# Fitting a nanobody to ribosomal protein uL29

Our starting design is a 124-residue nanobody that lies against the helices of its target, the large ribosomal subunit protein uL29 from Bacteroidota.

Target sequence: MKNSEIQALSESEIIERIAAEQEKLTKLRFAHAISPIENPNRISETRKLIARLKTFLTAKQLAK

Starting binder: QVQLVESGGGLVQPGGSLRLSCAASGFTFSKYEMNWVRQPPGKGLEWVSGIEPDGSDAVYADSVEGRFTIIRDNDKKMVYLQMTSLKTEDTAVYYCAKDSIKVGGRTVEVLIHEGQGTQVTVSS

Predicted starting complex, target first:
Amino acid sequence: MKNSEIQALSESEIIERIAAEQEKLTKLRFAHAISPIENPNRISETRKLIARLKTFLTAKQLAK
Amino acid sequence: QVQLVESGGGLVQPGGSLRLSCAASGFTFSKYEMNWVRQPPGKGLEWVSGIEPDGSDAVYADSVEGRFTIIRDNDKKMVYLQMTSLKTEDTAVYYCAKDSIKVGGRTVEVLIHEGQGTQVTVSS
């Protein structure tokens, strides 16, 4: 997901996307505990996306 | 009262190195993921790096991966950002940020940055 796409989201859309990505991360971590080889890059990419979404959310909240 | 105090910024030439430090207080440091974010001149806040509470795993923005290293010391309540191969586009105010407490799907987690930041300027 590109930064321009995140920037176009409303605050509420970013909040919903963070929740969805955190649920995905929980499932990926559970699957990794069972079979570690299958998910290492997917966990890292999901963690990066969550951090980027949170950063944009913080920026939107500060601009209010 | 959460307090985060960033230091170690300065003026360097392209290709140079700096090590940023963040002193944390007012919360149980070892329970929280810690992050670096930055604000380039005239631009919005940009995520740089994050590290797990126990230091077991670190993640980096694509633009800094391979050049920056995030390190934490839970005994001293410190986070560091070792920056190498610095580029002019790395010029920004850098902030240390605490992740919020994770509360399932009902509560939004946000990064909290409370410090003044530390200026990094990369210029020839």

Numbering runs sequentially along each chain and follows no antibody scheme. Binding outcomes here are judged from predicted structures, so both are computed rather than measured.

Acidic binder residues meet a basic stretch of the target. Glu33, Glu52 and Asp57 form salt bridges with target Arg47, and Glu52 also reaches target Arg29. Binder Asp62 and Glu65 pair with target Lys48, while Asp99 pairs with target Lys54. Framework Trp47 lies across target Lys48, Ala51, Arg52 and Thr55, and the end of the binder's long CDR3 loop meets target Leu57, Thr58 and Leu62. Each design is built from the current lead and compared with it.

## CDR3 and the basic patch

Q: Consider K102I. Binder Lys102, in CDR3, has no lasting contact with the target. Is the swap worth making?

A: Not for binding; no real change is expected, so we keep the starting design. Ile102 finds no partner either, although binder Val108 now rests on target Ile18.

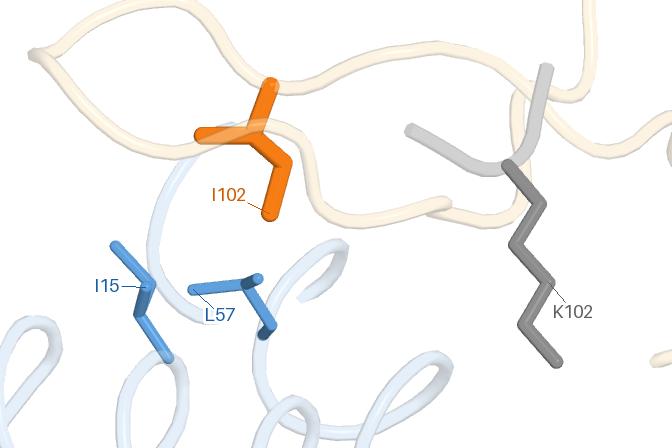
K102I near target Ile15 and Leu57, with the old binder laid onto the new pose, the old side chain gray, the new one orange and target residues blue. In every panel, a dashed line is a polar contact in that particular model; the text goes by what most predictions agree on, which may be fewer bonds.

Q: Binder Asp57, in CDR2, pairs with target Arg47. Binder Leu111 lies against target Lys54 and Thr55 and makes a backbone hydrogen bond to Thr58. Can D57R with L111D out-bind the current lead?

A: No, it is predicted to fall short. The model cannot place this binder reliably, so its contacts are unknown. Charge repulsion near Arg47 or the cost of burying an aspartate could be responsible.

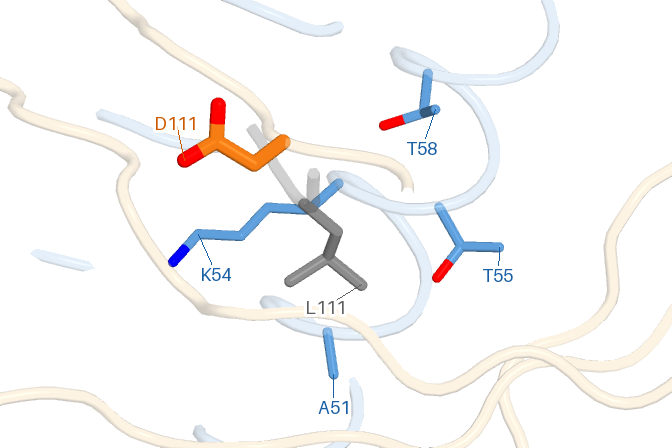
L111D laid onto the earlier design's pose, beside target Ala51, Lys54, Thr55 and Thr58.

Q: Binder Val59, on the strand leaving CDR2, rests against target Arg47. What does V59I do to binding?

A: It enhances predicted binding, and this design becomes the current lead. Ile59 touches both target Arg47 and Lys48. These residues have long hydrocarbon stems beneath their charges, which the slightly larger side chain may cover better.

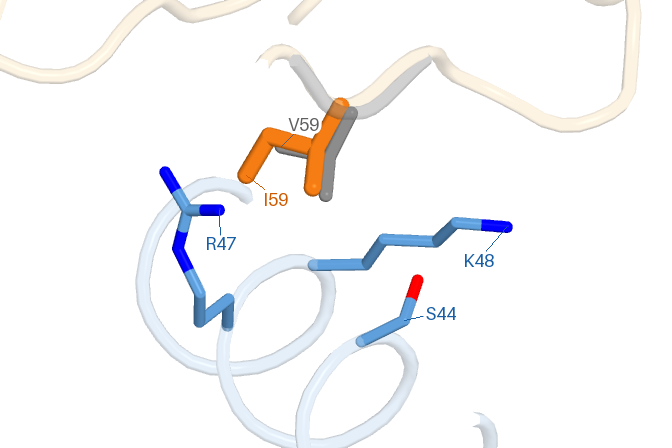
V59I beside target Ser44, Arg47 and Lys48.

Q: With binder Ile59 lying on target Arg47 and Lys48, does I59L make the binder stickier?

A: No, it is predicted to be less sticky, and Ile59 stays. Leucine meets the same residues, so the contacts alone do not explain the loss. Shape may matter: isoleucine branches next to the backbone, which generally suits a strand, while leucine branches farther out.

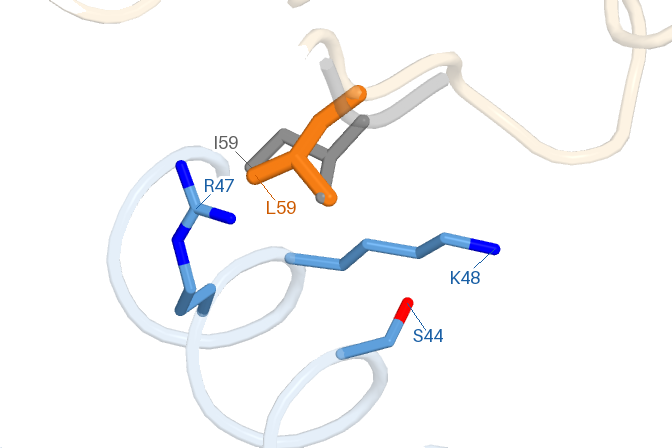
I59L beside target Ser44, Arg47 and Lys48.

Q: Binder Glu33, in CDR1, forms a salt bridge with target Arg47, and Ser100, in CDR3, grazes target Lys54. Is E33W with S100T better, worse or the same?

A: Worse, by prediction. Trp33 leans on Arg47 but cannot pair with its charge, and Thr100 has no regular partner. Binder Glu52 also loses its salt bridge to target Arg29 and its packing against Arg47. A disturbed charge network is a plausible cause, though the swaps are not separated.

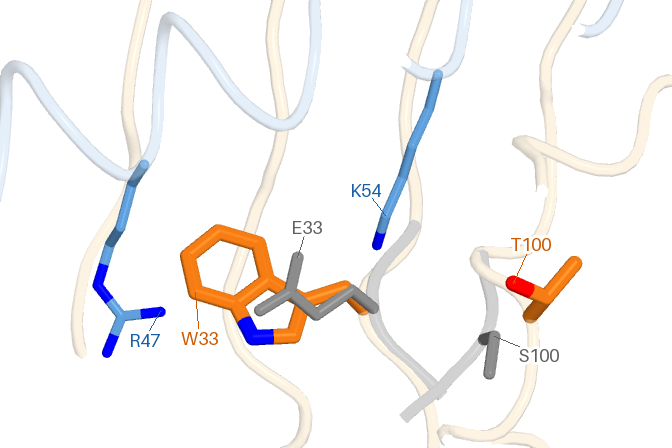
E33W and S100T with target Arg47 and Lys54.

Q: Suppose we make D57Q and I59Q, replacing the binder's aspartate that pairs with target Arg47 and its isoleucine that covers Arg47 and Lys48. Worth it?

A: Probably not; binding is predicted to fall. No dependable arrangement of the complex emerges. Removing a negative charge and a hydrophobic surface together may leave too little to hold this patch.

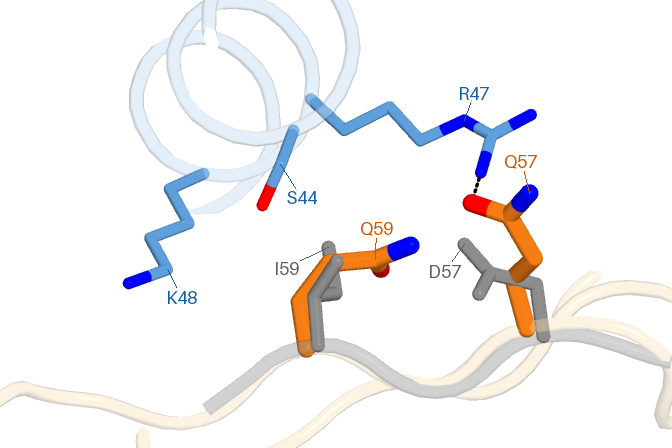
I59Q and D57Q with target Ser44, Arg47 and Lys48.

## The loops and their margins

Q: Binder Arg106, in mid-CDR3, only brushes target Ile15. Can R106G out-bind the current lead?

A: No, the prediction is a tie, and Arg106 stays. Glycine makes no persistent contact, and losing the whole side chain at little cost suggests that the arginine contributes little.

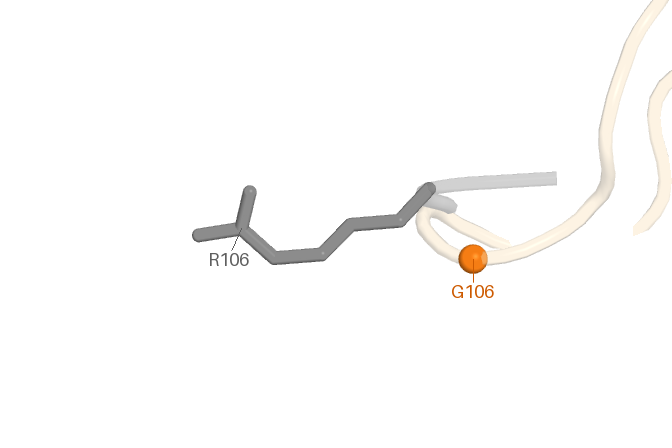
R106G, with no target residue close enough to be drawn.

Q: Binder Ala58 has no stable target contact, and Ser100 just reaches target Lys54. What do A58P and S100T do together?

A: They enhance computed binding, and both are carried forward. Neither new residue holds the target steadily, but binder Asp57 trades its salt bridge with target Arg47 for a backbone hydrogen bond. Proline may stiffen the end of CDR2 in a useful shape, though neither swap can be credited alone.

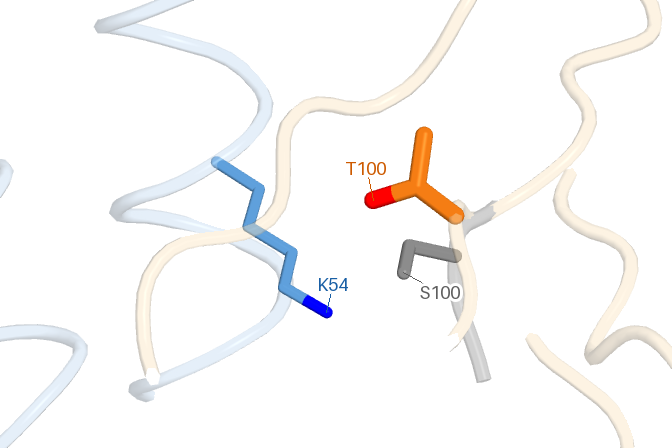
S100T beside target Lys54.

Q: Binder Thr107, in CDR3, has no consistent partner on the target. Does T107S make the binder stickier?

A: No, it is modelled as about equally sticky, so Thr107 stays. Serine is just as unengaged, and the lost methyl group apparently matters little.

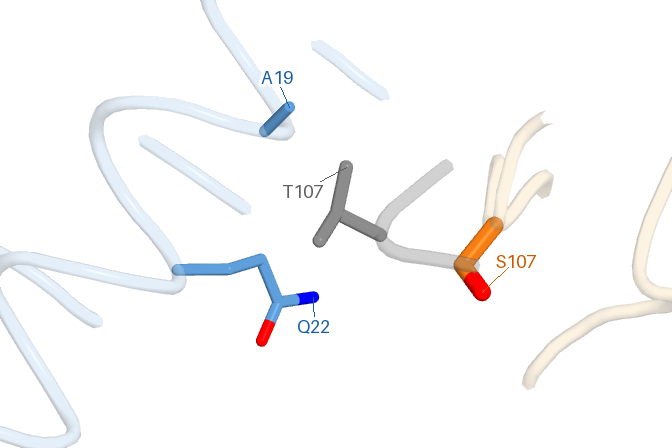
T107S near target Ala19 and Gln22.

Q: Binder Glu33 now only skims target Arg47, while Asp99 sits against target Lys54 and forms a salt bridge with it. Is E33M with D99N better, worse or the same?

A: Far worse, the prediction says, and the binder's placement becomes uncertain. Both swaps remove negative charge facing a basic surface. Losing the Asp99 salt bridge is a natural suspect, but this design does not isolate it.

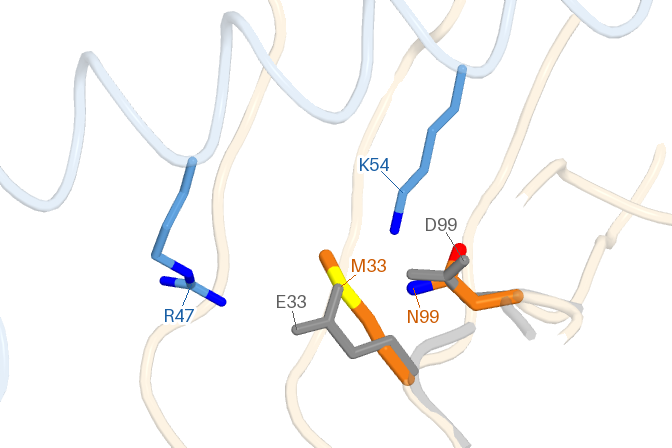
D99N and E33M with target Arg47 and Lys54.

## Around target Ser44, Arg47 and Lys48

Q: Think about I59V with T107G. Binder Ile59 covers target Arg47 and Lys48, and Thr107 holds nothing steadily. Are these swaps worthwhile?

A: Probably not; weaker binding is predicted. Val59 touches target Ser44, Arg47 and Lys48, while Gly107 remains unengaged. Either a poorer fit at 59 or a looser CDR3 could account for it.

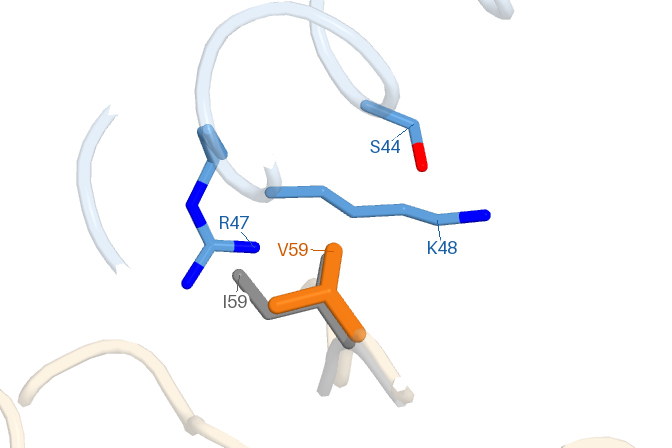
I59V beside target Ser44, Arg47 and Lys48.

Q: Now take I59V alone, shortening the binder side chain that lies on target Arg47 and Lys48. Can it out-bind the current lead?

A: No, it falls short in the prediction, so valine is enough to cause a loss. It again touches target Ser44, Arg47 and Lys48. Having neighbours does not guarantee a snug fit, and isoleucine's extra carbon probably fills the space better.

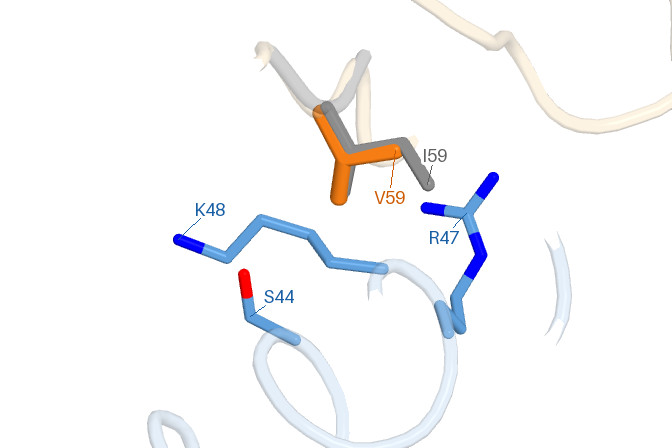
I59V with target Ser44, Arg47 and Lys48.

Q: I59E puts an acid where binder Ile59 meets target Arg47 and Lys48. What does that do to binding?

A: It impairs predicted binding. The contacts look attractive: Glu59 lies against target Ser44, Arg47 and Lys48, with a hydrogen bond to Ser44 and a salt bridge to Arg47. They may fail to repay the cost of stripping water from a carboxylate and giving up isoleucine's fit.

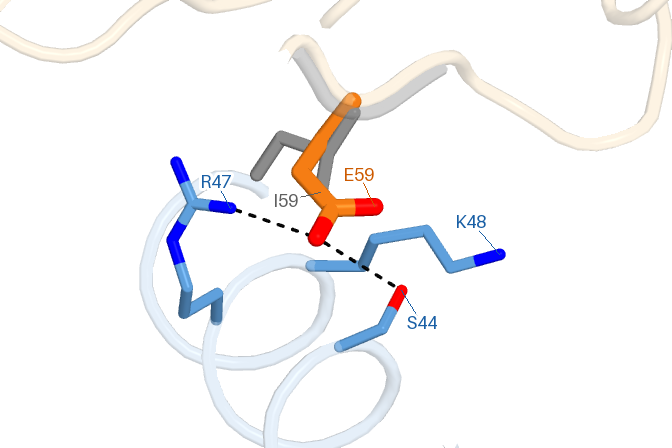
I59E beside target Ser44, Arg47 and Lys48.

Q: Binder Ile59 rests on target Arg47 and Lys48, and Glu109, in CDR3, grazes target Lys54. Do I59W and E109Y make the binder stickier?

A: No, it is predicted to be far less sticky. Tyr109 reaches target Ile18, Gln22 and Lys54, but Trp59 keeps only Arg47. Binder Trp47, Glu52 and Val110 lose their packing against target Arg52, Arg47 and Thr58, respectively. One or both large rings may push the surfaces out of register.

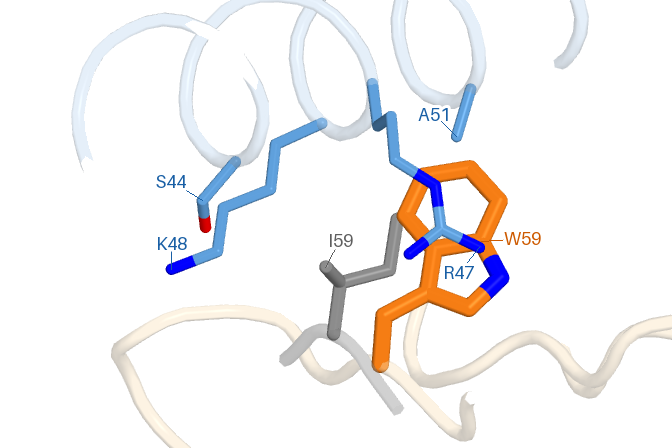
I59W beside target Ser44, Arg47, Lys48 and Ala51.

Q: Binder Asp57 makes a backbone hydrogen bond to target Arg47, and Lys102 now brushes target Gln22. Is D57Y with K102Q better, worse or the same?

A: Worse, as computed. Tyr57 keeps the hydrogen bond, and Gln102 has no lasting contact, so the contacts explain little. Aspartate's charge may help near this basic patch even without a salt bridge, although K102Q could also contribute to the loss.

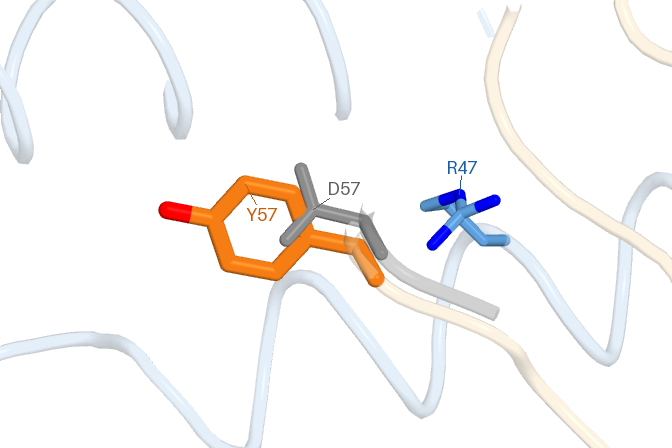
D57Y beside target Arg47.

## The middle of CDR3

Q: Consider T107I with E109G. Binder Thr107 has no settled partner, and Glu109 only skims target Lys54. Worth it?

A: Probably, yes. A gain in binding is predicted, and both swaps enter the current lead. Ile107 settles on target Ile18 and Ala19, while Gly109 lightly touches target Lys54, Leu57, Thr58 and Gln61. Binder Val37 now meets target Thr55, Val110 exchanges packing on target Thr58 for a backbone hydrogen bond, and Leu111 leaves target Lys54 and Thr55. Isoleucine may supply a hydrophobic anchor while glycine lets the loop resettle, but their shares are unknown.

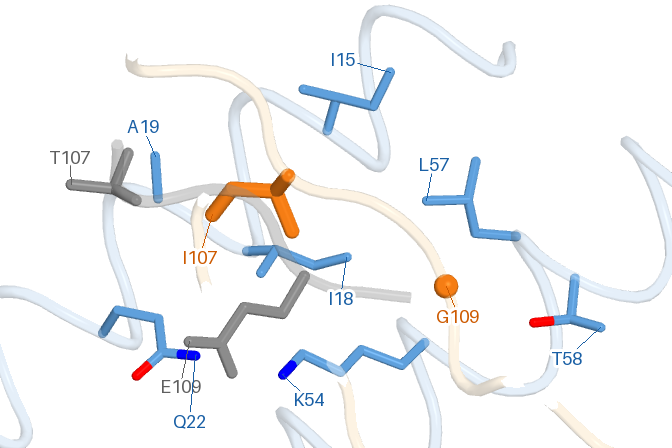
T107I and E109G, with the old binder laid onto the new pose, near target Ile15, Ile18, Ala19, Gln22, Lys54, Leu57 and Thr58.

## The whole interface

The best design carries A58P, V59I, S100T, T107I and E109G. It is predicted to bind far better than the start, with moderate confidence in the modelled interface.

Final binder: QVQLVESGGGLVQPGGSLRLSCAASGFTFSKYEMNWVRQPPGKGLEWVSGIEPDGSDPIYADSVEGRFTIIRDNDKKMVYLQMTSLKTEDTAVYYCAKDTIKVGGRIVGVLIHEGQGTQVTVSS

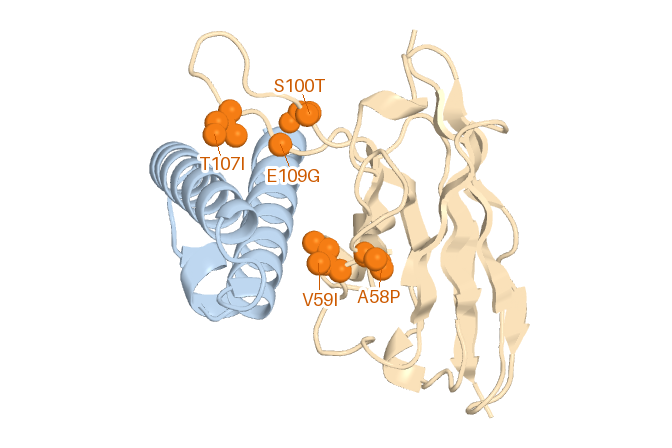
The final complex, with the target pale blue, the binder pale orange and side chains that differ from the start as orange spheres.

So what does this target want? The predictions favor acidic side chains facing its basic residues: binder Glu52 at target Arg29 and Arg47, Asp62 and Glu65 at Lys48, and Asp99 at Lys54. Binder Val37, Leu45 and Trp47 provide a hydrophobic surface around target Thr55. Of these positions only 99 is ever swapped, so the case for the others rests on modelled contacts.

The clearest preference is for isoleucine at binder position 59, against target Ser44, Arg47 and Lys48, where valine, leucine and glutamate are each predicted to do worse. The predictions also favor two pairs of swaps. One is Pro58 with Thr100, which in the final design makes a backbone hydrogen bond to target Lys54. The other is hydrophobic Ile107, on target Ile18 and Ala19, with a flexible glycine at 109.

The predictions argue against combining large aromatic residues at binder positions 59 and 109, and against assuming that a new salt bridge will outweigh good packing. Although the evidence comes from paired swaps, they also favor keeping charge away from position 111 and retaining the acids at 33, 57 and 99.